Substitutions in a minibinder against Actinomycetes thioredoxin

Target, thioredoxin from Actinomycetes: MLFFSSAFCDPCATARHTIDQVSTLVPNVDYAELDVARYSDEAERAGILSTPTIVIVAADGHEVFRAHGAPTVNQMLVALAKAV

Starting minibinder: MTRAERLMADAARMLRDLGASEELIDDTFKGFEHLVEEGDDESAFQFAKGLFERHGALNGKSKALVDMHVATFKRLVFN

Co-folded model of the target and the binder:
Amino acid sequence: MLFFSSAFCDPCATARHTIDQVSTLVPNVDYAELDVARYSDEAERAGILSTPTIVIVAADGHEVFRAHGAPTVNQMLVALAKAV
Amino acid sequence: MTRAERLMADAARMLRDLGASEELIDDTFKGFEHLVEEGDDESAFQFAKGLFERHGALNGKSKALVDMHVATFKRLVFN
Repeated sequence: MLFFSSAFCDPCATARHTIDQVSTLVPNVDYAELDVARYSDEAERAGILSTPTIVIVAADGHEVFRAHGAPTVNQMLVALAKAV
Repeated sequence: MTRAERLMADAARMLRDLGASEELIDDTFKGFEHLVEEGDDESAFQFAKGLFERHGALNGKSKALVDMHVATFKRLVFN
């Protein structure tokens, strides 16, 4: 799971809290937070237009889920079931 | 047994029939239990369906077998 964030982003704090909860429920997944200022090339290549943005990729590299804003715990769990 | 325990036992049995490992079950079933216990039956069904479809495909199971388990599990969730 890729979590694209930025500084001074109140919805990013909500998304981070939700991701922390999801990581306890499905622990054997790689979770990464990518600050778009520090990872600007990666954000551009992924087509990131706003923060927060959540991207879930399967092991073969194909994207199974993308959401702008802060998805719910339950939405993230359903999406992860397609990738694990 | 609680409803969550019954649904988890049924989903685990179906996943094993689709060739899923015990590691997958161990790594996903706290998430599944969370969805069932919250009463979000639609998300619980979609979670299980996602695992069935993915692991059936990864293990070379026919679409007919996967679809049978998905349909059976849907009936168990929505009764």

All structures and binding outcomes described here were computed by a predictive model, not measured.

Candidate 1. The starting design served as the baseline, and two substitutions were made in its second helix: leucine 35 to valine and glutamate 38 to arginine. Leu35 had packed against target Asn74 and Leu77, and Glu38 had hydrogen-bonded to Asn74. Predicted binding was far weaker, with no reliable placement of the binder. Valine's shorter reach or the reversed charge could have been responsible.

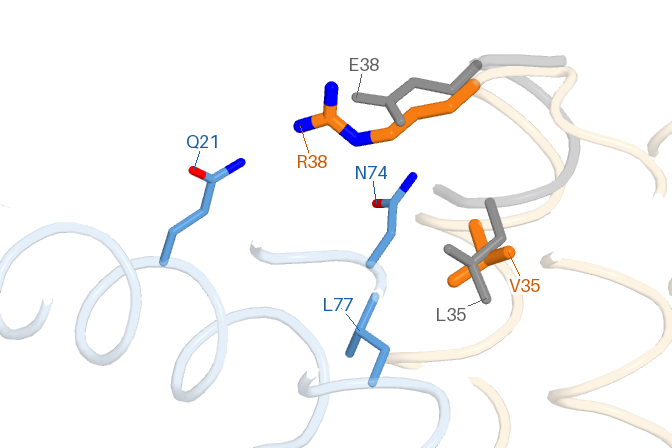
Leucine 35 to valine and glutamate 38 to arginine on the baseline pose, near target Asn74 and Leu77, with old side chains gray, new ones orange and target residues blue. Throughout, dashed lines are the polar contacts of just the one model drawn; only those that persist from model to model count as bonds in the text.

Candidate 2. In the binder's third helix, glutamine 46 was changed to asparagine and phenylalanine 47 to tyrosine. Gln46 had rested on target Val78, and Phe47 on Leu77 and Ala81. The pair was predicted to destabilize the complex severely, leaving its geometry uncertain. Asparagine may have fallen short of Val78, or tyrosine's hydroxyl may have been unwelcome on a nonpolar surface.

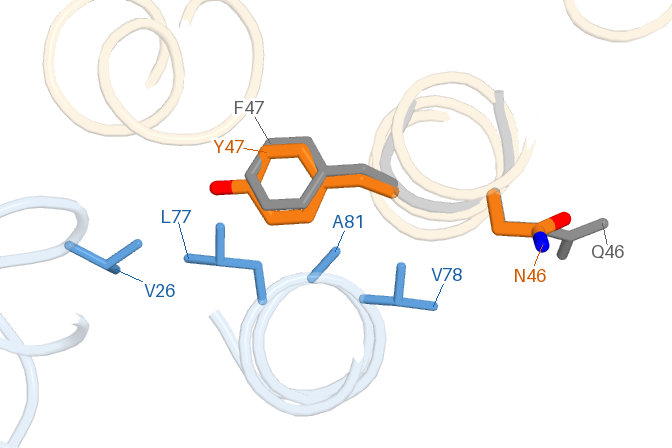
Glutamine 46 to asparagine and phenylalanine 47 to tyrosine on the baseline pose, near target Leu77, Val78 and Ala81.

Candidate 3. Binder glutamine 46, the partner of target Val78, was changed to arginine on its own. Predicted affinity decreased sharply, and no trustworthy bound structure emerged. This one substitution was enough, perhaps because a long, charged side chain was hard to accommodate beside the hydrophobic valine.

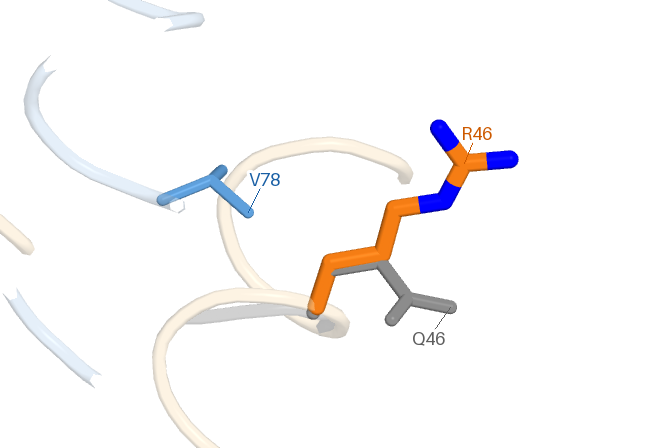
Glutamine 46 to arginine on the baseline pose, beside target Val78.

Candidate 4. Leucine 35 to valine was paired with arginine 54 to alanine. Binder Leu35 had touched target Asn74 and Leu77, while Arg54, in the third helix, had packed against Ala83 and Val84 and hydrogen-bonded to their backbone. The candidate was predicted to bind much worse and could not be placed with confidence. Both substitutions removed contact surface, and alanine has no side-chain hydrogen bond donor, so either could have contributed.

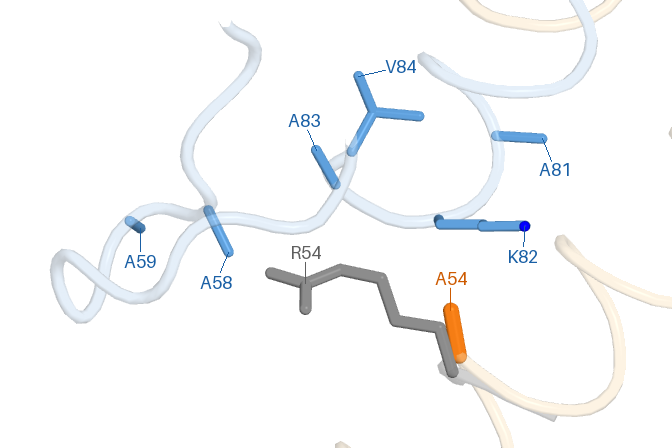
Arginine 54 to alanine on the baseline pose, near target Lys82, Ala83 and Val84.

Candidate 5. Lysine 30 was changed to tyrosine and phenylalanine 47 to leucine. In the binder's second helix, Lys30 had lain against target Leu25, while Phe47 had covered Leu77 and Ala81. The substitutions were predicted to diminish binding greatly, and the binding mode became unclear. Leucine keeps the hydrophobic character but may cover less than a ring, and tyrosine may have fitted less easily than flexible lysine.

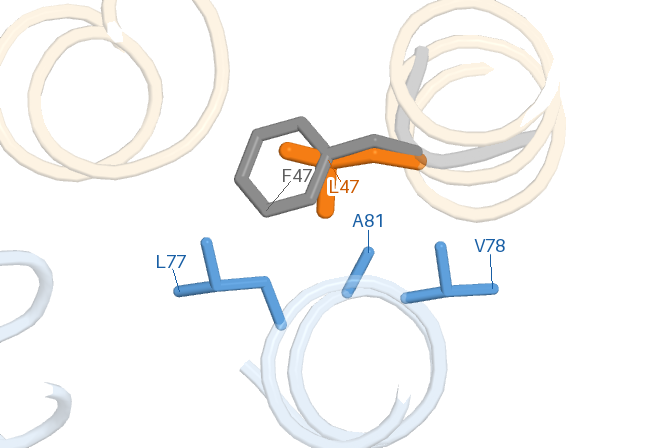
Phenylalanine 47 to leucine on the baseline pose, near target Leu77, Val78 and Ala81.

Candidate 6. Glutamate 23, a second-helix binder residue that only grazed target Asn28, was changed to tyrosine. A large decrease in predicted affinity followed, with no dependable model of the complex. So faint a contact did not explain the result.

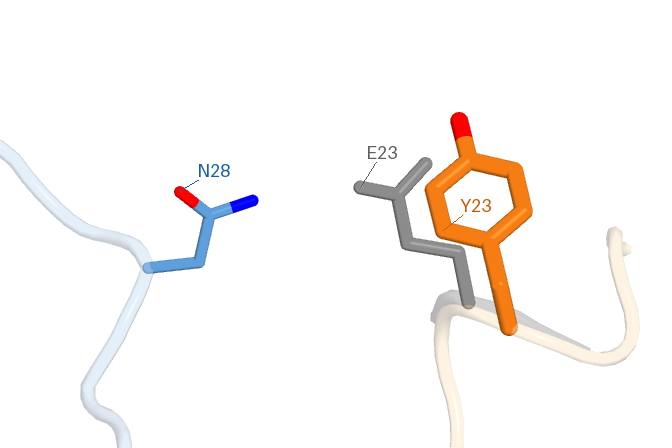
Glutamate 23 to tyrosine on the baseline pose, beside target Asn28.

Candidate 7. Glycine 31 to valine was combined with leucine 35 to valine. The backbone of binder Gly31 had hydrogen-bonded to that of target Leu25, and Leu35 had met Asn74 and Leu77. Predicted binding was much weaker, and the arrangement of the chains was uncertain. Glycine lets backbones approach closely, so a branched side chain plausibly got in the way, although the change at 35 had also appeared in other poorly performing candidates.

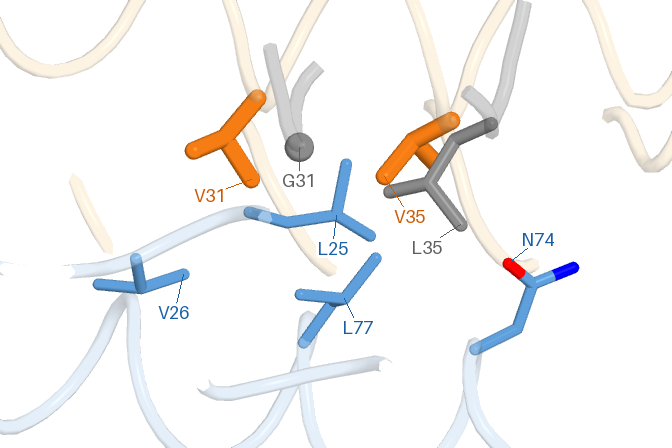
Glycine 31 to valine and leucine 35 to valine, with target Leu25, Val26, Asn74 and Leu77.

Candidate 8. Leucine 24 and aspartate 40 were each changed to tyrosine. Leu24, in the binder's second helix, had packed against target Val84, and Asp40, in the loop after that helix, had hydrogen-bonded to Asn74. This candidate was predicted to bind worse. Tyr24 still touched Val84, while Tyr40 lay against Asn74 without a hydrogen bond, and binder Ser43 also came to rest on Asn74. Meanwhile, binder His34 lost its hydrogen bond to Asn74 and its packing on Val73 and Leu77. The added bulk seemed to have disturbed the network around Asn74.

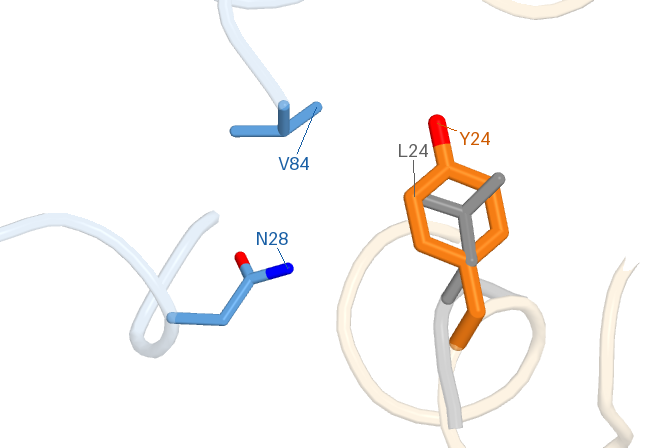
Leucine 24 to tyrosine, with target Asn28 and Val84.

Candidate 9. The substitutions were histidine 34 to tryptophan, serine 43 to isoleucine and leucine 51 to tryptophan. Binder His34 had packed against target Leu25, Val73 and Leu77 and hydrogen-bonded to Asn74. In the third helix, Ser43 had brushed Asn74 and Val78, and Leu51 had contacted Ala81. The set was predicted to destabilize the complex strongly, and no credible docking remained. Every replacement was larger, making crowding a likely cause.

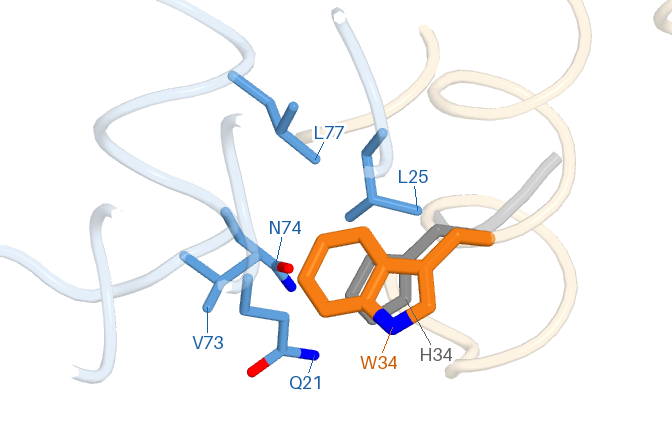
Histidine 34 to tryptophan on the baseline pose, among target Leu25, Val73, Asn74 and Leu77.

Candidate 10. Leucine 24 was changed to phenylalanine and aspartate 40 to proline. These binder residues had packed against target Val84 and hydrogen-bonded to Asn74, respectively. Predicted affinity decreased steeply, with the binder's position unresolved. Proline cannot reproduce aspartate's side-chain hydrogen bond and may have distorted the loop, though the ring at 24 could also have mattered.

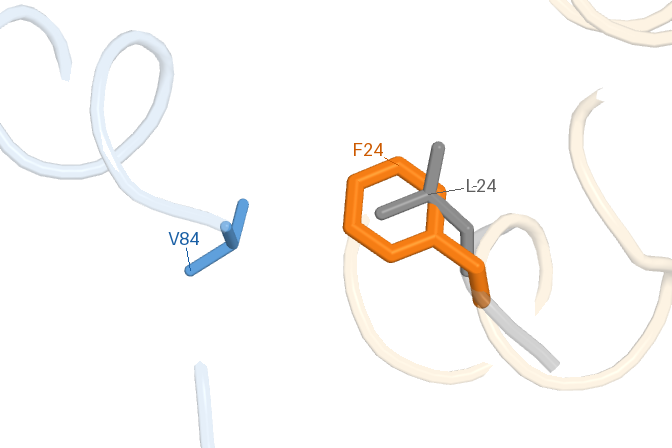
Leucine 24 to phenylalanine on the baseline pose, beside target Val84.

Candidate 11. Binder arginine 54 was changed to histidine. The arginine had packed against target Ala83 and Val84 and hydrogen-bonded to the backbone of both. The substitution was predicted to boost binding greatly, and this became the baseline. His54 kept the packing and the bond to Val84, lost the bond to Ala83, and added packing against Lys82. A compact, mostly neutral ring may have sat comfortably by that lysine, but the contacts alone did not account for so large a gain.

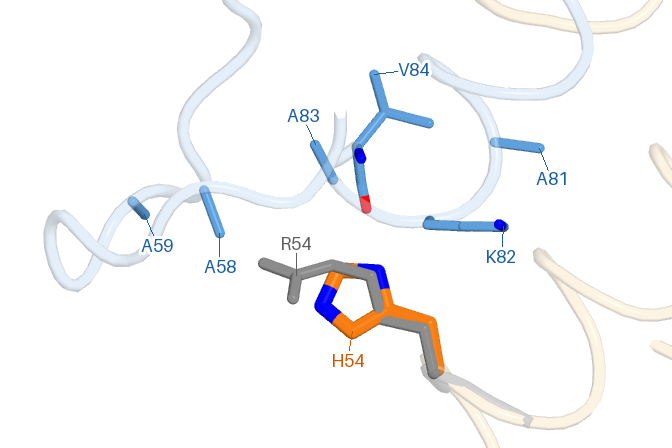
Arginine 54 to histidine, with target Lys82, Ala83 and Val84.

Candidate 12. On the His54 baseline, lysine 30 and histidine 34 were each changed to phenylalanine, and leucine 35 to serine. Together, these binder residues had covered target Leu25, Val73, Asn74 and Leu77. Predicted binding was far weaker, and no bound pose could be trusted. Phenylalanine cannot make histidine's hydrogen bond to Asn74, and serine offers little hydrophobic surface, so several losses may have added up.

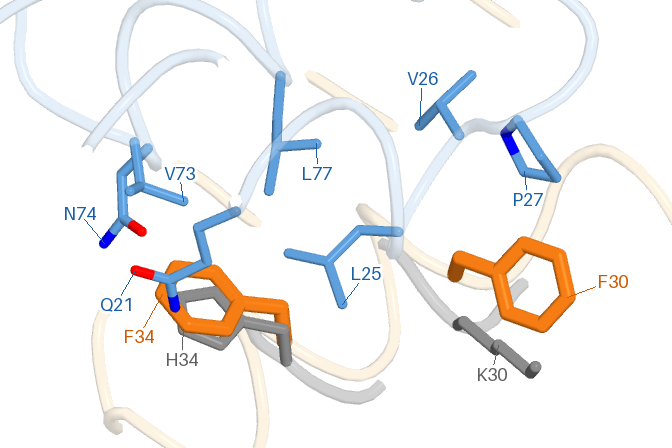
Lysine 30 to phenylalanine and histidine 34 to phenylalanine on the baseline pose, near target Leu25, Val73, Asn74 and Leu77.

Candidate 13. Lysine 30 to glutamine accompanied phenylalanine 47 to leucine. Binder Lys30 had touched target Leu25, and Phe47 had touched Leu77 and Ala81. The design was predicted to bind much worse, without a well-defined interface. As in candidate 5, losing the ring at 47 was a plausible cause, but both candidates also replaced Lys30.

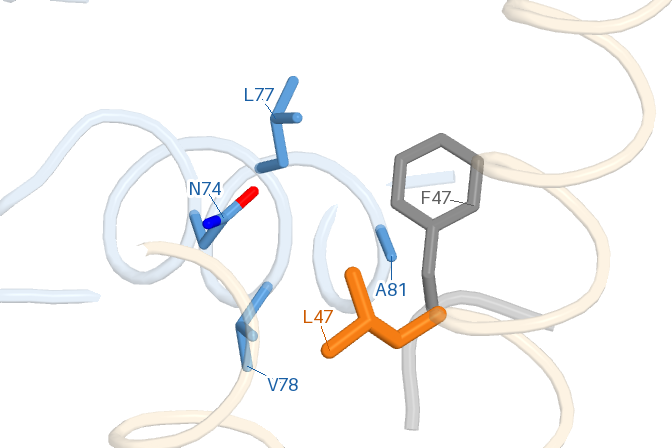
Phenylalanine 47 to leucine, with target Leu77, Val78 and Ala81.

Candidate 14. Glycine 50, in the binder's third helix and only just touching target Ala81, was changed to phenylalanine. This was predicted to diminish binding severely, and the modelled complex was unreliable. The glycine probably left room for the target helix to approach, and a large ring would have taken that space.

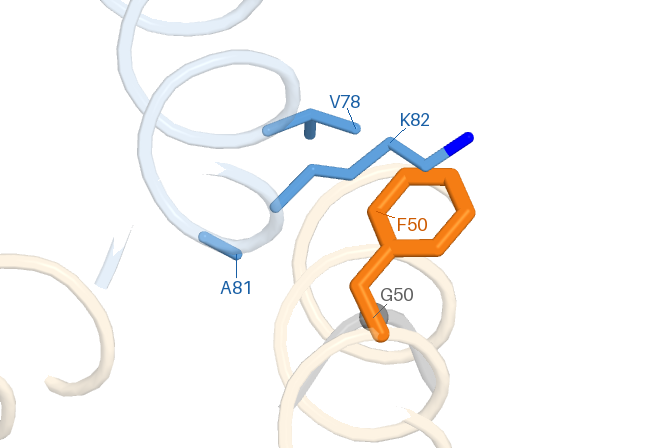
Glycine 50 to phenylalanine, with target Val78, Ala81 and Lys82.

Candidate 15. Glutamate 38 was changed to arginine, aspartate 40 to glutamate and histidine 55 to glycine. The binder's two acids had hydrogen-bonded to target Asn74, and His55, in the third helix, to the backbone of Val84. Predicted affinity decreased greatly, leaving the binding mode in doubt. Polar contacts at both ends of the site may have been disrupted at once.

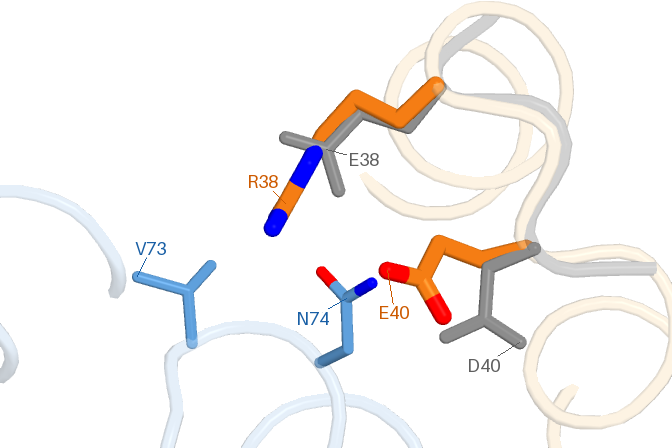
Glutamate 38 to arginine and aspartate 40 to glutamate on the baseline pose, near target Val73 and Asn74.

Candidate 16. Aspartate 27 and glutamate 38 were each changed to asparagine, and histidine 54 back to arginine. Asp27, in the binder's second helix, had packed against and hydrogen-bonded to target Asn28. Glu38 had bonded to Asn74, and His54 had contacted Lys82, Ala83 and Val84. The combination was predicted to stabilize the complex and became the baseline. Asn27 kept only the packing, Asn38 made no lasting contact, and Arg54 regained the backbone bond to Ala83. Since histidine had earlier outperformed arginine, removing the acids may have driven the gain, though neither removal was tested alone and the contacts offered no clear explanation.

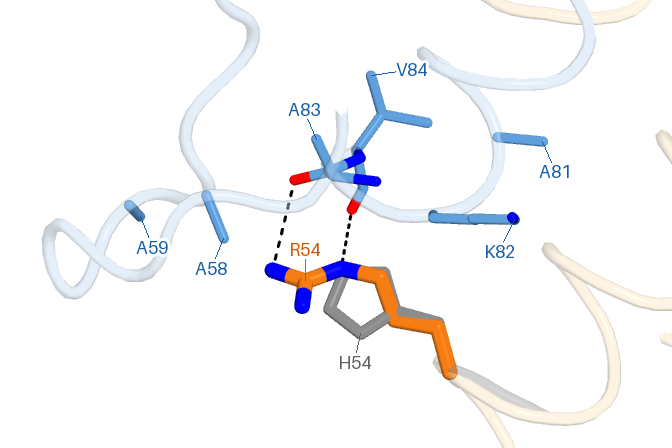
Histidine 54 to arginine, with target Lys82, Ala83 and Val84.

Candidate 17. The substitutions were lysine 30 to valine, aspartate 40 to proline and phenylalanine 47 to glutamate. Binder Lys30 had contacted target Leu25, Asp40 had bonded to Asn74, and Phe47 had covered Leu77 and Ala81. Much weaker binding was predicted, with no convincing fit between the chains. Burying a charge against Leu77 would probably be costly, but the other substitutions could have shared the blame.

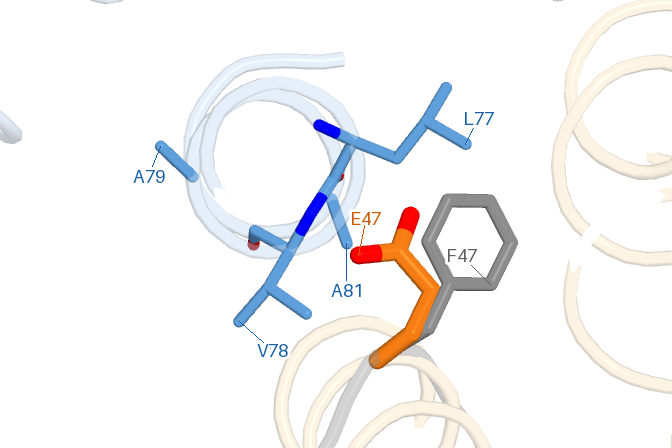
Phenylalanine 47 to glutamate on the baseline pose, near target Leu77, Val78 and Ala81.

Candidate 18. Methionine 8 was changed to phenylalanine and threonine 28 to valine. Met8, in the binder's first helix, had no persistent target contact, and Thr28, in the second, had skimmed target Val84. Predicted affinity increased, and both substitutions entered the baseline. Phe8 made no lasting contact either and Val28 still only skimmed Val84, but binder Asn27 gained a hydrogen bond to target Asn28. The benefit may have been indirect, through better packing within the binder.

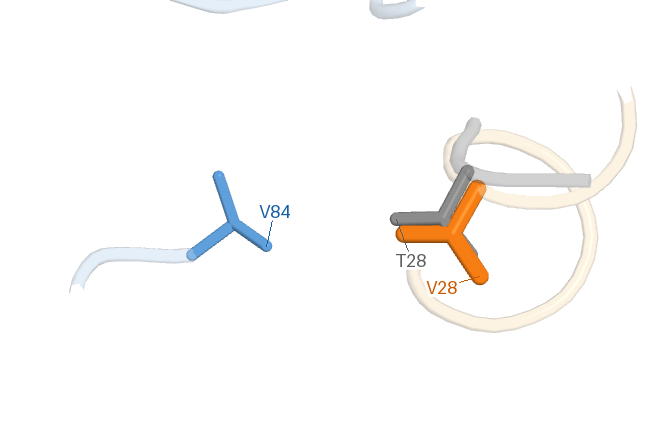
Threonine 28 to valine, beside target Val84.

Candidate 19. Leucine 24 and glutamine 46 were each changed to isoleucine, and arginine 54 to aspartate. Binder Leu24 had packed against target Val84, and Gln46 against Val78. Arg54 had contacted Lys82 and both packed against and hydrogen-bonded to Ala83 and Val84. The candidate was predicted to bind worse. Ile46 still met Val78, but Ile24 hardly reached Val84, and Asp54 touched only Lys82. Asp54 and binder Glu53 formed salt bridges with that lysine, while binder Asn27 shifted its hydrogen bond to the backbone of target Asn28. The salt bridges apparently did not make up for the looser hold on Ala83 and Val84.

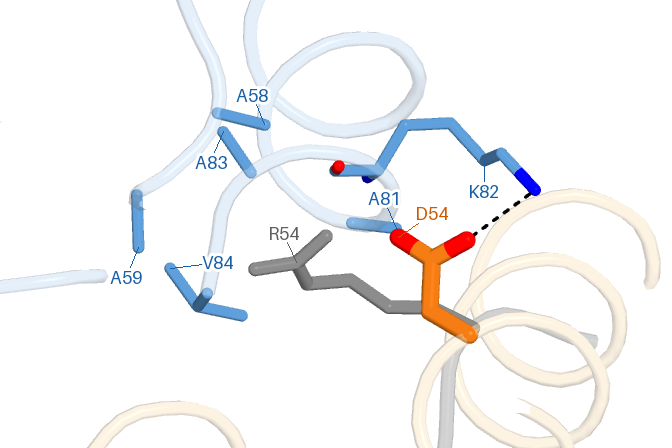
Arginine 54 to aspartate, with target Lys82, Ala83 and Val84.

The best design overall was candidate 18, which was predicted to bind far better than the start and had a confidently modelled interface. It carried methionine 8 to phenylalanine, aspartate 27 to asparagine, threonine 28 to valine and glutamate 38 to asparagine.

Final minibinder: MTRAERLFADAARMLRDLGASEELIDNVFKGFEHLVENGDDESAFQFAKGLFERHGALNGKSKALVDMHVATFKRLVFN

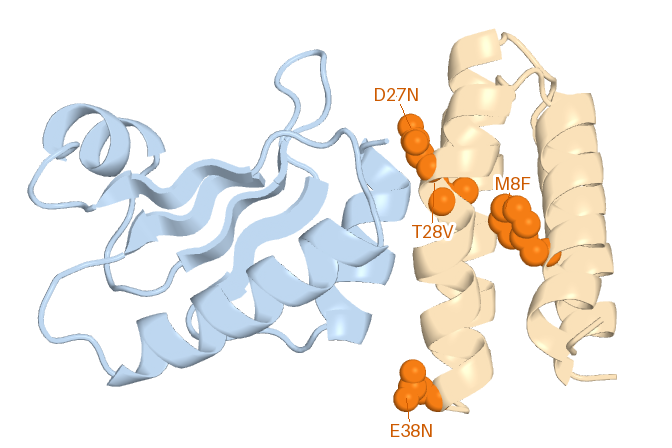
The final complex, with the target pale blue, the binder pale orange and the side chains that differ from the start as orange spheres.

The predictions favored a binder whose second and third helices fitted closely over a largely hydrophobic patch. Binder Leu35, Phe47 and Leu51 supplied nonpolar cover for target Leu77 and Ala81, while Lys30 rested on Leu25, Gln46 on Val78 and Leu24 on Val84. Glycine suited binder positions 31 and 50, where space appeared tight. Most of these positions were varied only in combination, so their individual needs remained inferences.

Polar contacts framed the patch. Binder His34 and Asp40 held target Asn74, Asn27 met target Asn28, and His55 bonded to the backbone of Val84. Position 54 did well with arginine or histidine, both able to donate a hydrogen bond to that backbone. The bond from Glu38 was dispensable, at least alongside other changes.

The predictions argued against arginine at binder position 46, phenylalanine at 50 and tyrosine at 23. More tentatively, they disfavored shortening Leu35, replacing Phe47, crowding Asn74, and trading the hold on Val84 for salt bridges to Lys82. Gains came from modest substitutions at the rim or away from the interface, with the central contacts left intact.